# Changing a nanobody against an MSMEG_0570 family protein

The starting design was a 126-residue nanobody whose three CDR loops sat against a largely helical face of its target, an MSMEG_0570 family nitrogen starvation response protein from Synechococcales. All structures and effects described here came from a structural model and, though plausible, have not been checked by experiment.

Target sequence: MPEVLLELHWPDGEASRFYSPSTIVYEFLKPGQTLTIAELEQRGLAALSEASERVRARYGFACTRTDEEASKLQQRLARYGRTDTVEVREFSHTHHPSSG

Starting nanobody: QVQLVESGGGLVQPGGSLRLSCVASGFTDYNIYGDAMGWFRQAPGKEREGLSRINLLVPDYTSYSDSVKGRFTISRDNAKNTVYLQMNSLKPEDTAVYYCARTWRYIGSHRSKTYWGQGTQVTVSS

The two are predicted to dock like this:
């Protein structure tokens, strides 16, 4: 199952990466989309949860890297106001050839 | 502690319909990022089969197995902490014990918890 990297552009001008082990992430976060911090919390965490379940359904084991990504996301979100905005962009690509 | 109580099972003729309910009660734990409920079934001599899932953090996000897509609909009543499975066009092959499940995933801890109801019997027979 293809892994996805997105780039998040934060209100202070910084950028960070958002990892998903599944393309299901695109149902929650779309490149070119602008979200409030509150919306990104809801949709970003849901995306990680559903991506982990998609991996479990296909391979028999849930992806646990999503637990770490959720922690990173929550820590970053706490820096900003709930109505501040984040832009979602496609990261160029992943070469992560065989990791699960 | 979380409890899940299913209801709405019974005997129905082929082509009929049933609506299952699952009432959830108890505390939601802290530090979760994944919270979803789903329906499963198990027929005698067969493996438990996942049927449908609804994400409780994004309530309109649902998914279905190919075996029930188009016939079964999962839905939620937020005010009642209840998830439903509307089952239409029932077939004898749908005969099974139906279970509600709720799964939490935890931030940074590499663990999840799944809670199961006791199950409700659905029998599709003439």

Numbering is sequential along each chain and follows no antibody scheme. In CDR1, Y33 lay between two target helices. From CDR2, R53 and N55 met target E50, while V58 and Y61 rested against target F28. From CDR3, R105, G108 and H110 gathered around target D67. Each trial was made from the baseline, meaning the best design so far, and compared with it.

## Trial 1: Y33L/R53T

Y33 touched target L45, L48, S49 and A70 and hydrogen-bonded to T66 and D67, while R53 formed a salt bridge with target E50. With both replaced, predicted binding was greatly reduced. The variant could not be placed reliably. Losing either the ring or the charge could have been responsible.

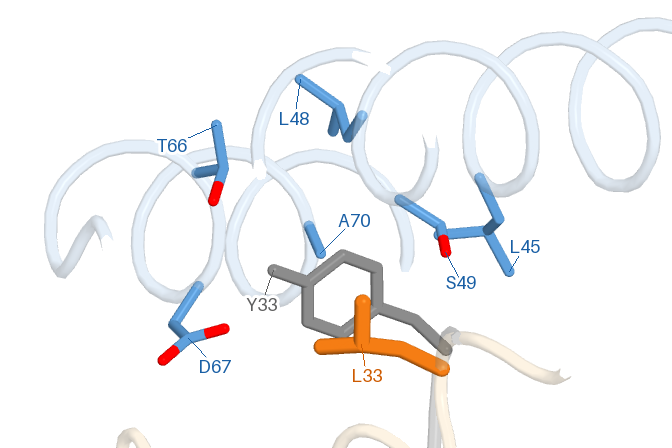
Y33L is shown near target L45, L48, T66 and D67, with the old side chain gray, the new one orange and target residues blue. Here and below, any dashes link polar atoms that lie close in one sampled model; only those that persist from model to model count as bonds in the text.

## Trial 2: R105Y/Y106N

R105 hydrogen-bonded to target S52 and paired with the charge of target D67, which Y106 only grazed. The predicted effect was negative. Y105 lay against target S49, S52 and E53, hydrogen-bonding to the last, but the salt bridge disappeared, as did bonds from binder Y33 and G108 to the D67 backbone. The new contacts apparently did not make up for those losses.

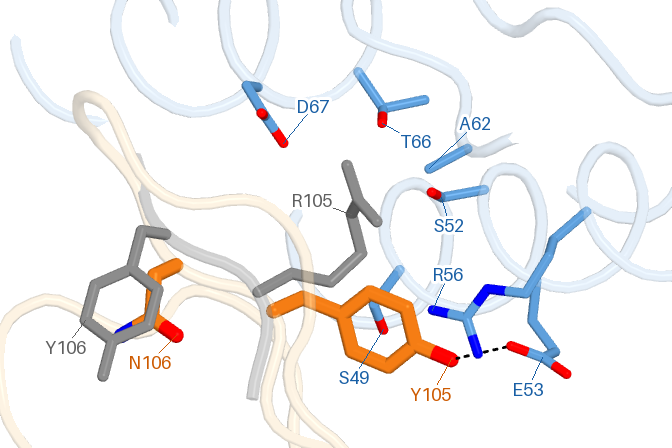
R105Y/Y106N is shown with target S49, S52, E53 and D67.

## Trial 3: Y33W/V58F

Y33 combined packing with hydrogen bonds to target T66 and D67, and V58 touched target F28 and A46. Predicted affinity was higher, and this variant became the baseline. W33 kept most of the packing without the hydrogen bonds, while F58 reached target F28, Q42 and R43. Larger aromatic groups may have buried more surface, although neither change was tested alone.

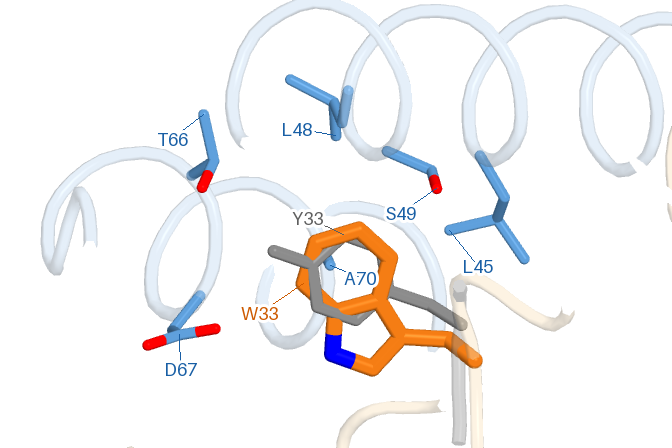
Y33W is shown among target L45, L48, S49, T66, D67 and A70.

## Trial 4: G34D

G34, in CDR1, hydrogen-bonded to target S49 through its backbone. Aspartate here was predicted to impair binding. D34 also bonded to S49, but the nanobody shifted, separating W33 from target T66 and breaking the bond from N55 to target E50. There may have been too little room for the added side chain.

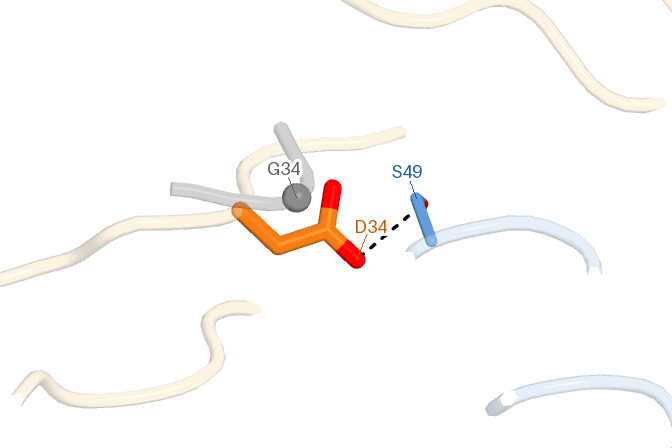
G34D is shown beside target S49.

## Trial 5: R53N

In the baseline, R53 hydrogen-bonded to target S49, formed a salt bridge with E50 and leaned on E53. Predicted affinity was much lower with asparagine. N53 managed a hydrogen bond to target E50, but a short, neutral amide was probably a poor substitute for a long cation beside two glutamates.

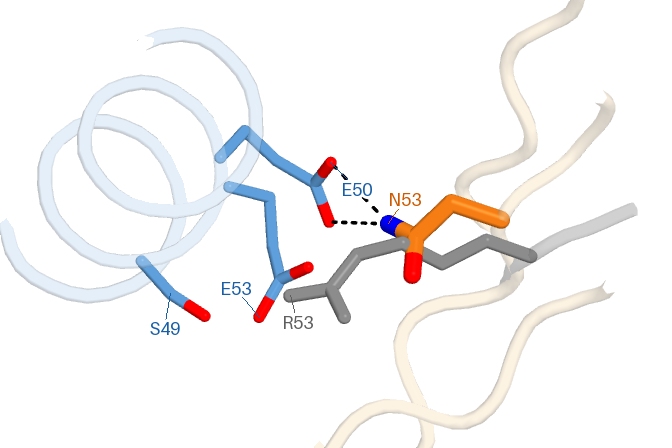
R53N is shown with target S49, E50 and E53.

## Trial 6: R53H

Histidine next replaced the same arginine facing target S49, E50 and E53. The change was predicted to destabilize the complex substantially. H53 touched and hydrogen-bonded to E50 without engaging the other two. Histidine is shorter and mostly uncharged at neutral pH, which again suggested a need for reach and charge.

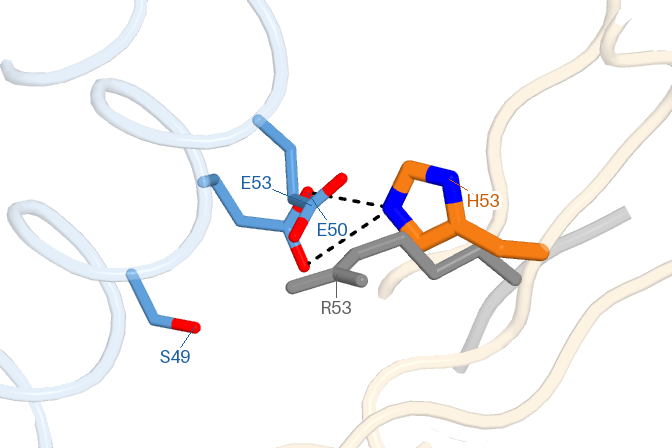
R53H is shown facing target S49, E50 and E53.

## Trial 7: L57G

L57, in CDR2, rested on target L45 and A46, and its backbone hydrogen-bonded to target Q42. The predicted effect of glycine was strongly negative. G57 made little contact, and the nanobody moved, carrying W33 from target L48, S49 and T66 toward E41 and Q42. Glycine's flexibility may have loosened a loop that helped position the binder.

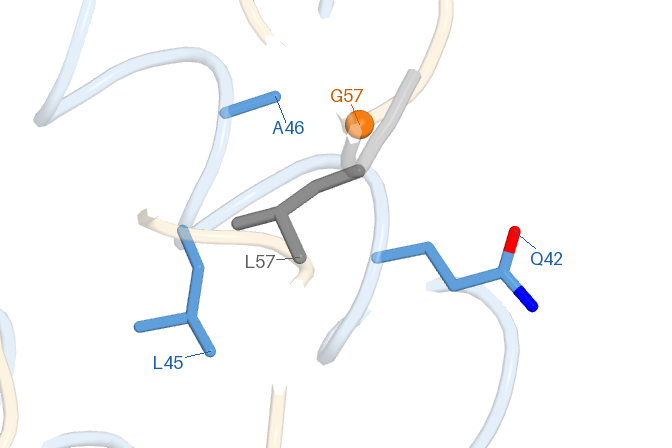
L57G is shown near target Q42, L45 and A46.

## Trial 8: H110G

H110 lay against target T64 and hydrogen-bonded to target D67. Removing its side chain was predicted to impair binding severely. G110 scarcely reached D67, and binder R53 and L57 also lost some packing. The histidine probably helped secure CDR3 to this helix.

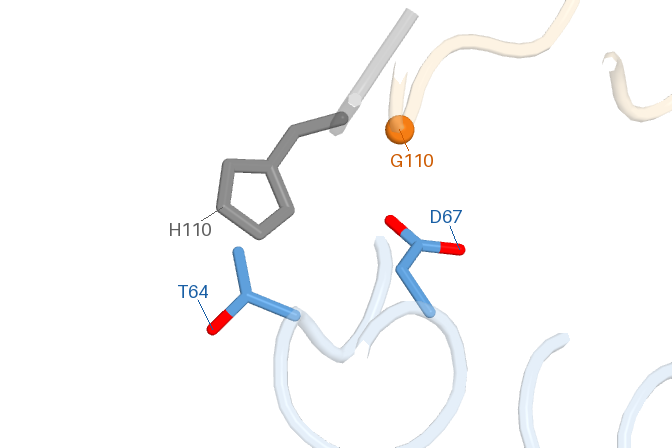
H110G is shown with target T64 and D67.

## Trial 9: Y61M

Y61 covered target I24, E27, F28 and E50. With methionine, predicted binding was sharply reduced. No dependable bound arrangement emerged, so new contacts could not be read. A flexible chain may have been unable to stand in for the flat ring.

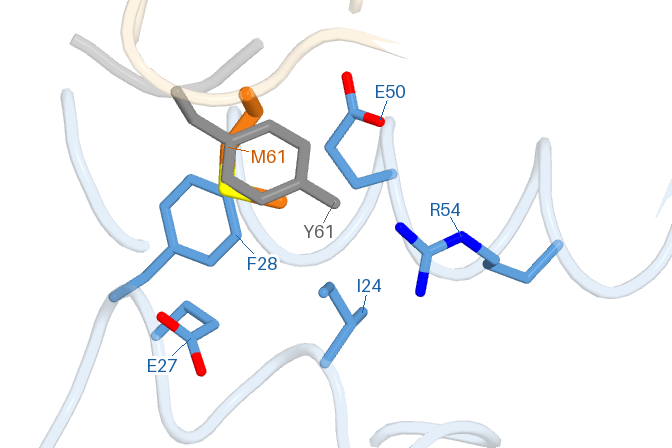
Y61M is shown among target I24, E27, F28 and E50.

## Trial 10: I107A/H110R

In CDR3, I107 touched target Q74, while H110 engaged target T64 and D67. Predicted affinity was lower for the pair. A107 only brushed Q74, and R110 formed no salt bridge with D67 despite its charge. Lost contact at either position could have contributed.

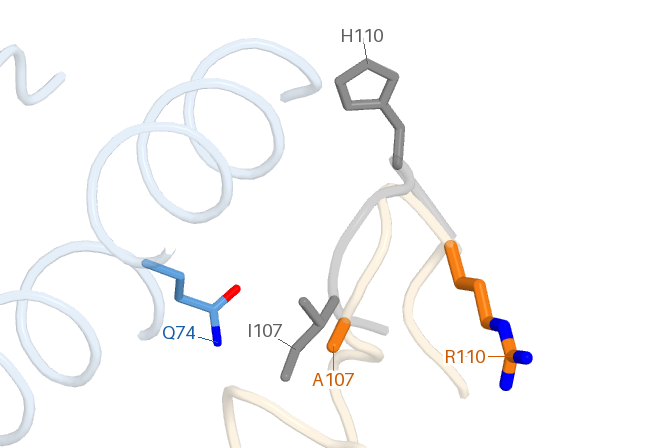
I107A/H110R is shown with target Q74, the old binder overlaid on the new pose.

## Trial 11: Y61W

A larger aromatic replaced Y61 over target I24, E27, F28 and E50. This was predicted to destabilize the complex markedly. Yet W61 retained those partners and added a hydrogen bond to E27, while W33 lost its contact with target T66. The contacts did not explain so large a penalty.

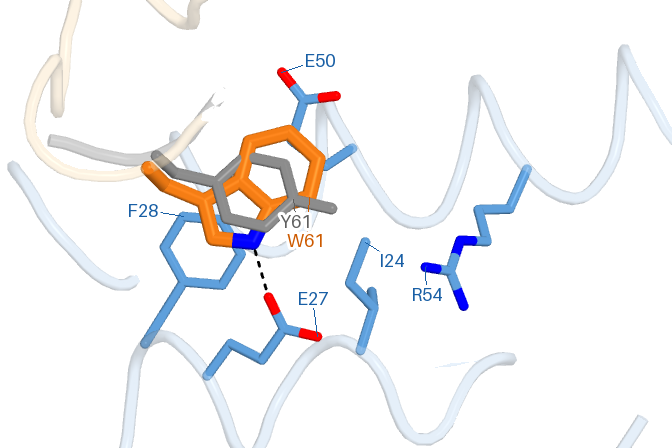
Y61W is shown against target I24, E27, F28 and E50.

## Trial 12: Y61V

Small, branched valine took the place of Y61 on the same patch around target F28. Predicted affinity was far lower, and the model found no trustworthy placement. Since methionine, tryptophan and valine had all fared poorly, tyrosine's particular shape or hydroxyl seemed to matter beyond hydrophobicity.

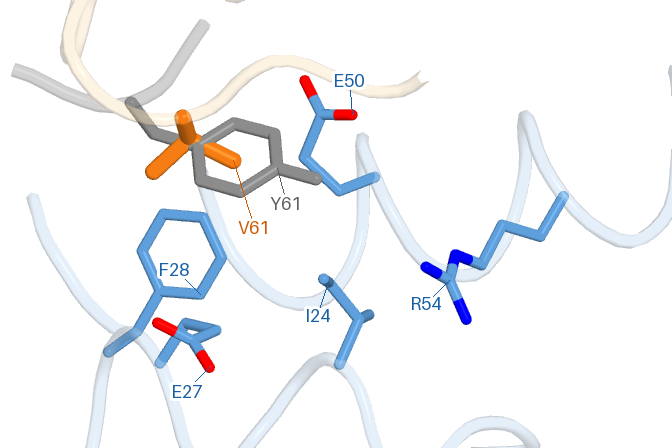
Y61V is shown near target I24, E27, F28 and E50.

## Trial 13: R53Y

R53, the salt-bridge partner of target E50, became tyrosine. The predicted effect was heavily negative, leaving the bound geometry uncertain. Tyrosine offered length and a hydrogen-bond donor but no positive charge, the likeliest common shortcoming of the replacements at this position.

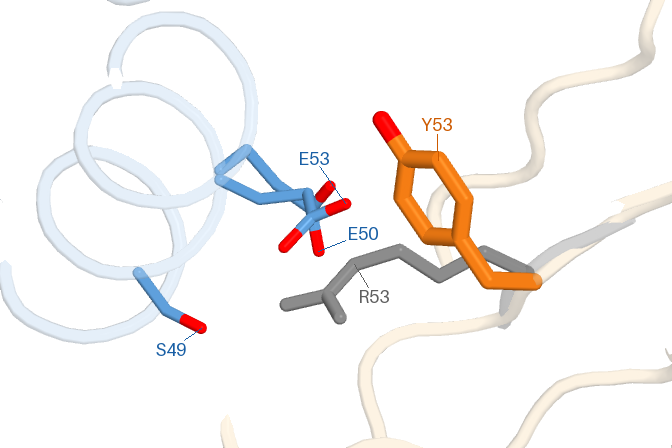
R53Y is shown with target S49, E50 and E53, the variant overlaid on the earlier design's pose.

## Trial 14: R105I

R105 formed a salt bridge with target D67 in the baseline. Isoleucine was predicted to impair binding greatly. The complex could not be modelled with confidence, but a nonpolar side chain would have deprived D67 of a charged partner, as also happened in trial 2.

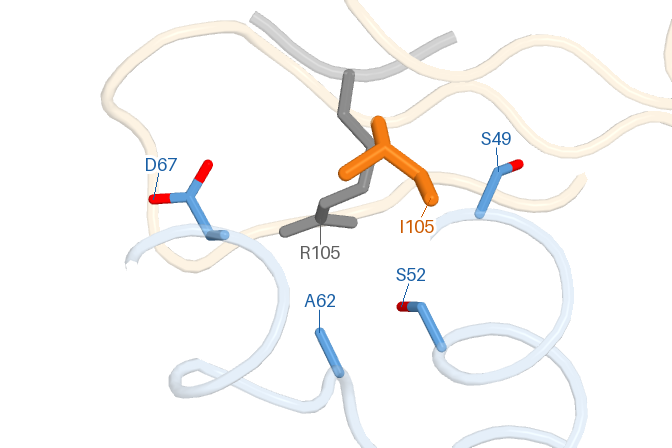
R105I is shown with target S49, S52, A62 and D67.

## Trial 15: W33Q

W33 nestled among target L48, S49, T66, D67 and A70. Predicted binding was much reduced with glutamine, and the nanobody had no well-defined position. A smaller, polar side chain presumably could not cover the surface that the indole ring had buried.

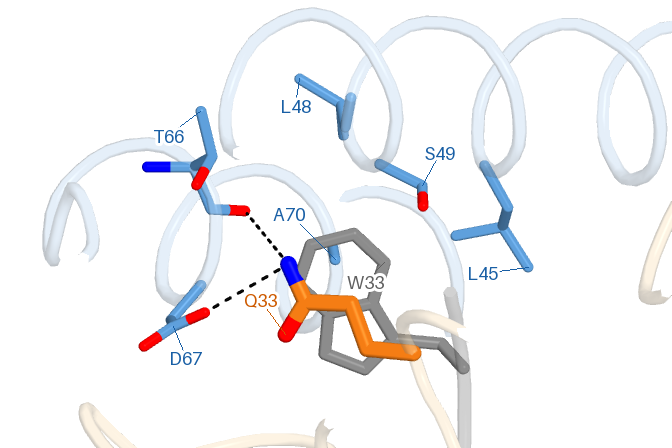
W33Q is shown among target L48, S49, T66, D67 and A70.

## Trial 16: F58D

F58 lay against target F28, Q42 and R43. Aspartate was predicted to destabilize the complex severely, and no reliable contacts could be assigned. The cost of losing the ring and putting a charge beside F28 probably outweighed any attraction to R43.

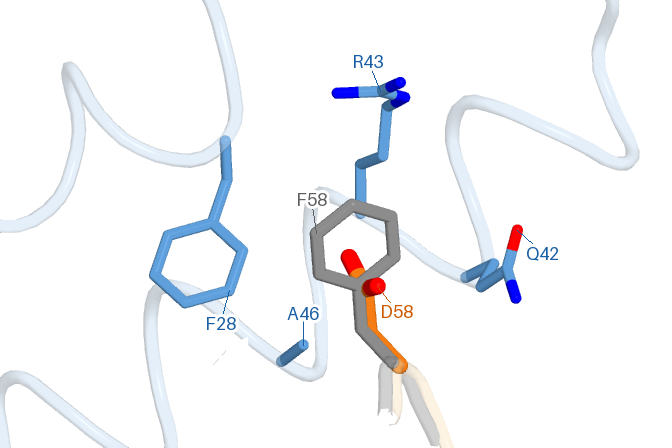
F58D is shown with target F28, Q42, R43 and A46, the variant overlaid on the earlier design's pose.

## Trial 17: L57H

L57 touched target L45 and A46 with its side chain and Q42 with its backbone. Histidine was predicted to improve binding, and the change was kept. H57 preserved the backbone hydrogen bond but gave up the packing, so the contacts did not account for the gain. Unlike glycine, histidine may have maintained the loop's shape.

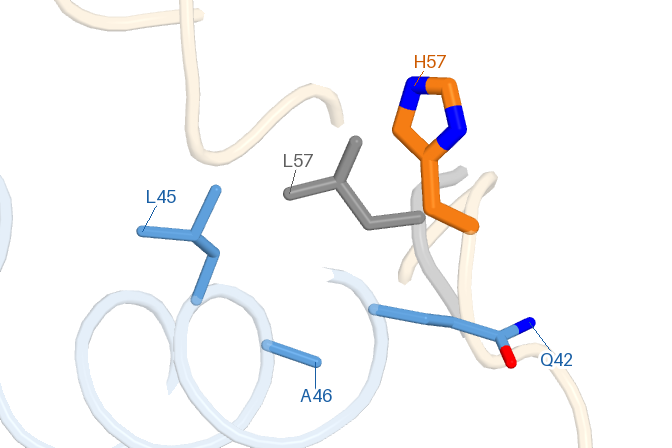
L57H is shown beside target Q42, L45 and A46.

## The final design: Y33W/L57H/V58F

The best design carried the changes from trials 3 and 17. Its predicted affinity was much higher than that of the starting design, and its interface was modelled with confidence.

Final nanobody: QVQLVESGGGLVQPGGSLRLSCVASGFTDYNIWGDAMGWFRQAPGKEREGLSRINLHFPDYTSYSDSVKGRFTISRDNAKNTVYLQMNSLKPEDTAVYYCARTWRYIGSHRSKTYWGQGTQVTVSS

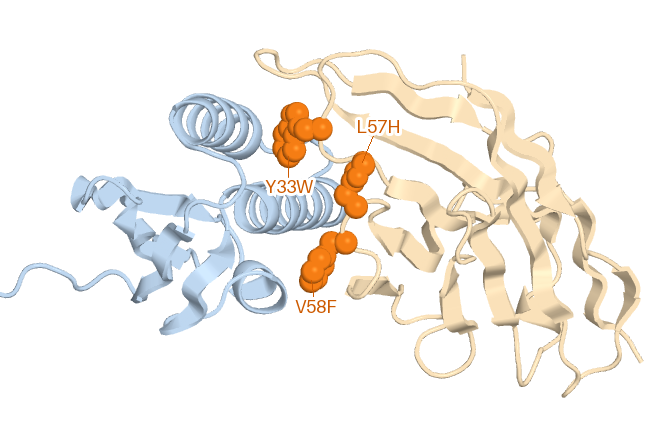
The whole final complex is shown with the target pale blue, the binder pale orange and the side chains changed by Y33W/L57H/V58F as orange spheres.

## What this target wants from a binder

The predictions favored aromatic side chains at three binder positions: W33 between the helices bearing target L48 and A70, F58 against target F28, Q42 and R43, and Y61 over target I24 and F28. Size alone was not enough, since tyrosine outperformed tryptophan at position 61.

They also favored binder arginines facing the acidic residues, with R53 at target E50 and E53 and R105 at target D67, which binder H110 engaged as well. At binder position 57, histidine was preferred to leucine, and both kept a backbone bond to target Q42.

The changes to avoid, by these predictions, were removing either arginine, replacing the aromatics with smaller non-aromatic residues, putting aspartate at position 34, and cutting position 57 or 110 back to glycine.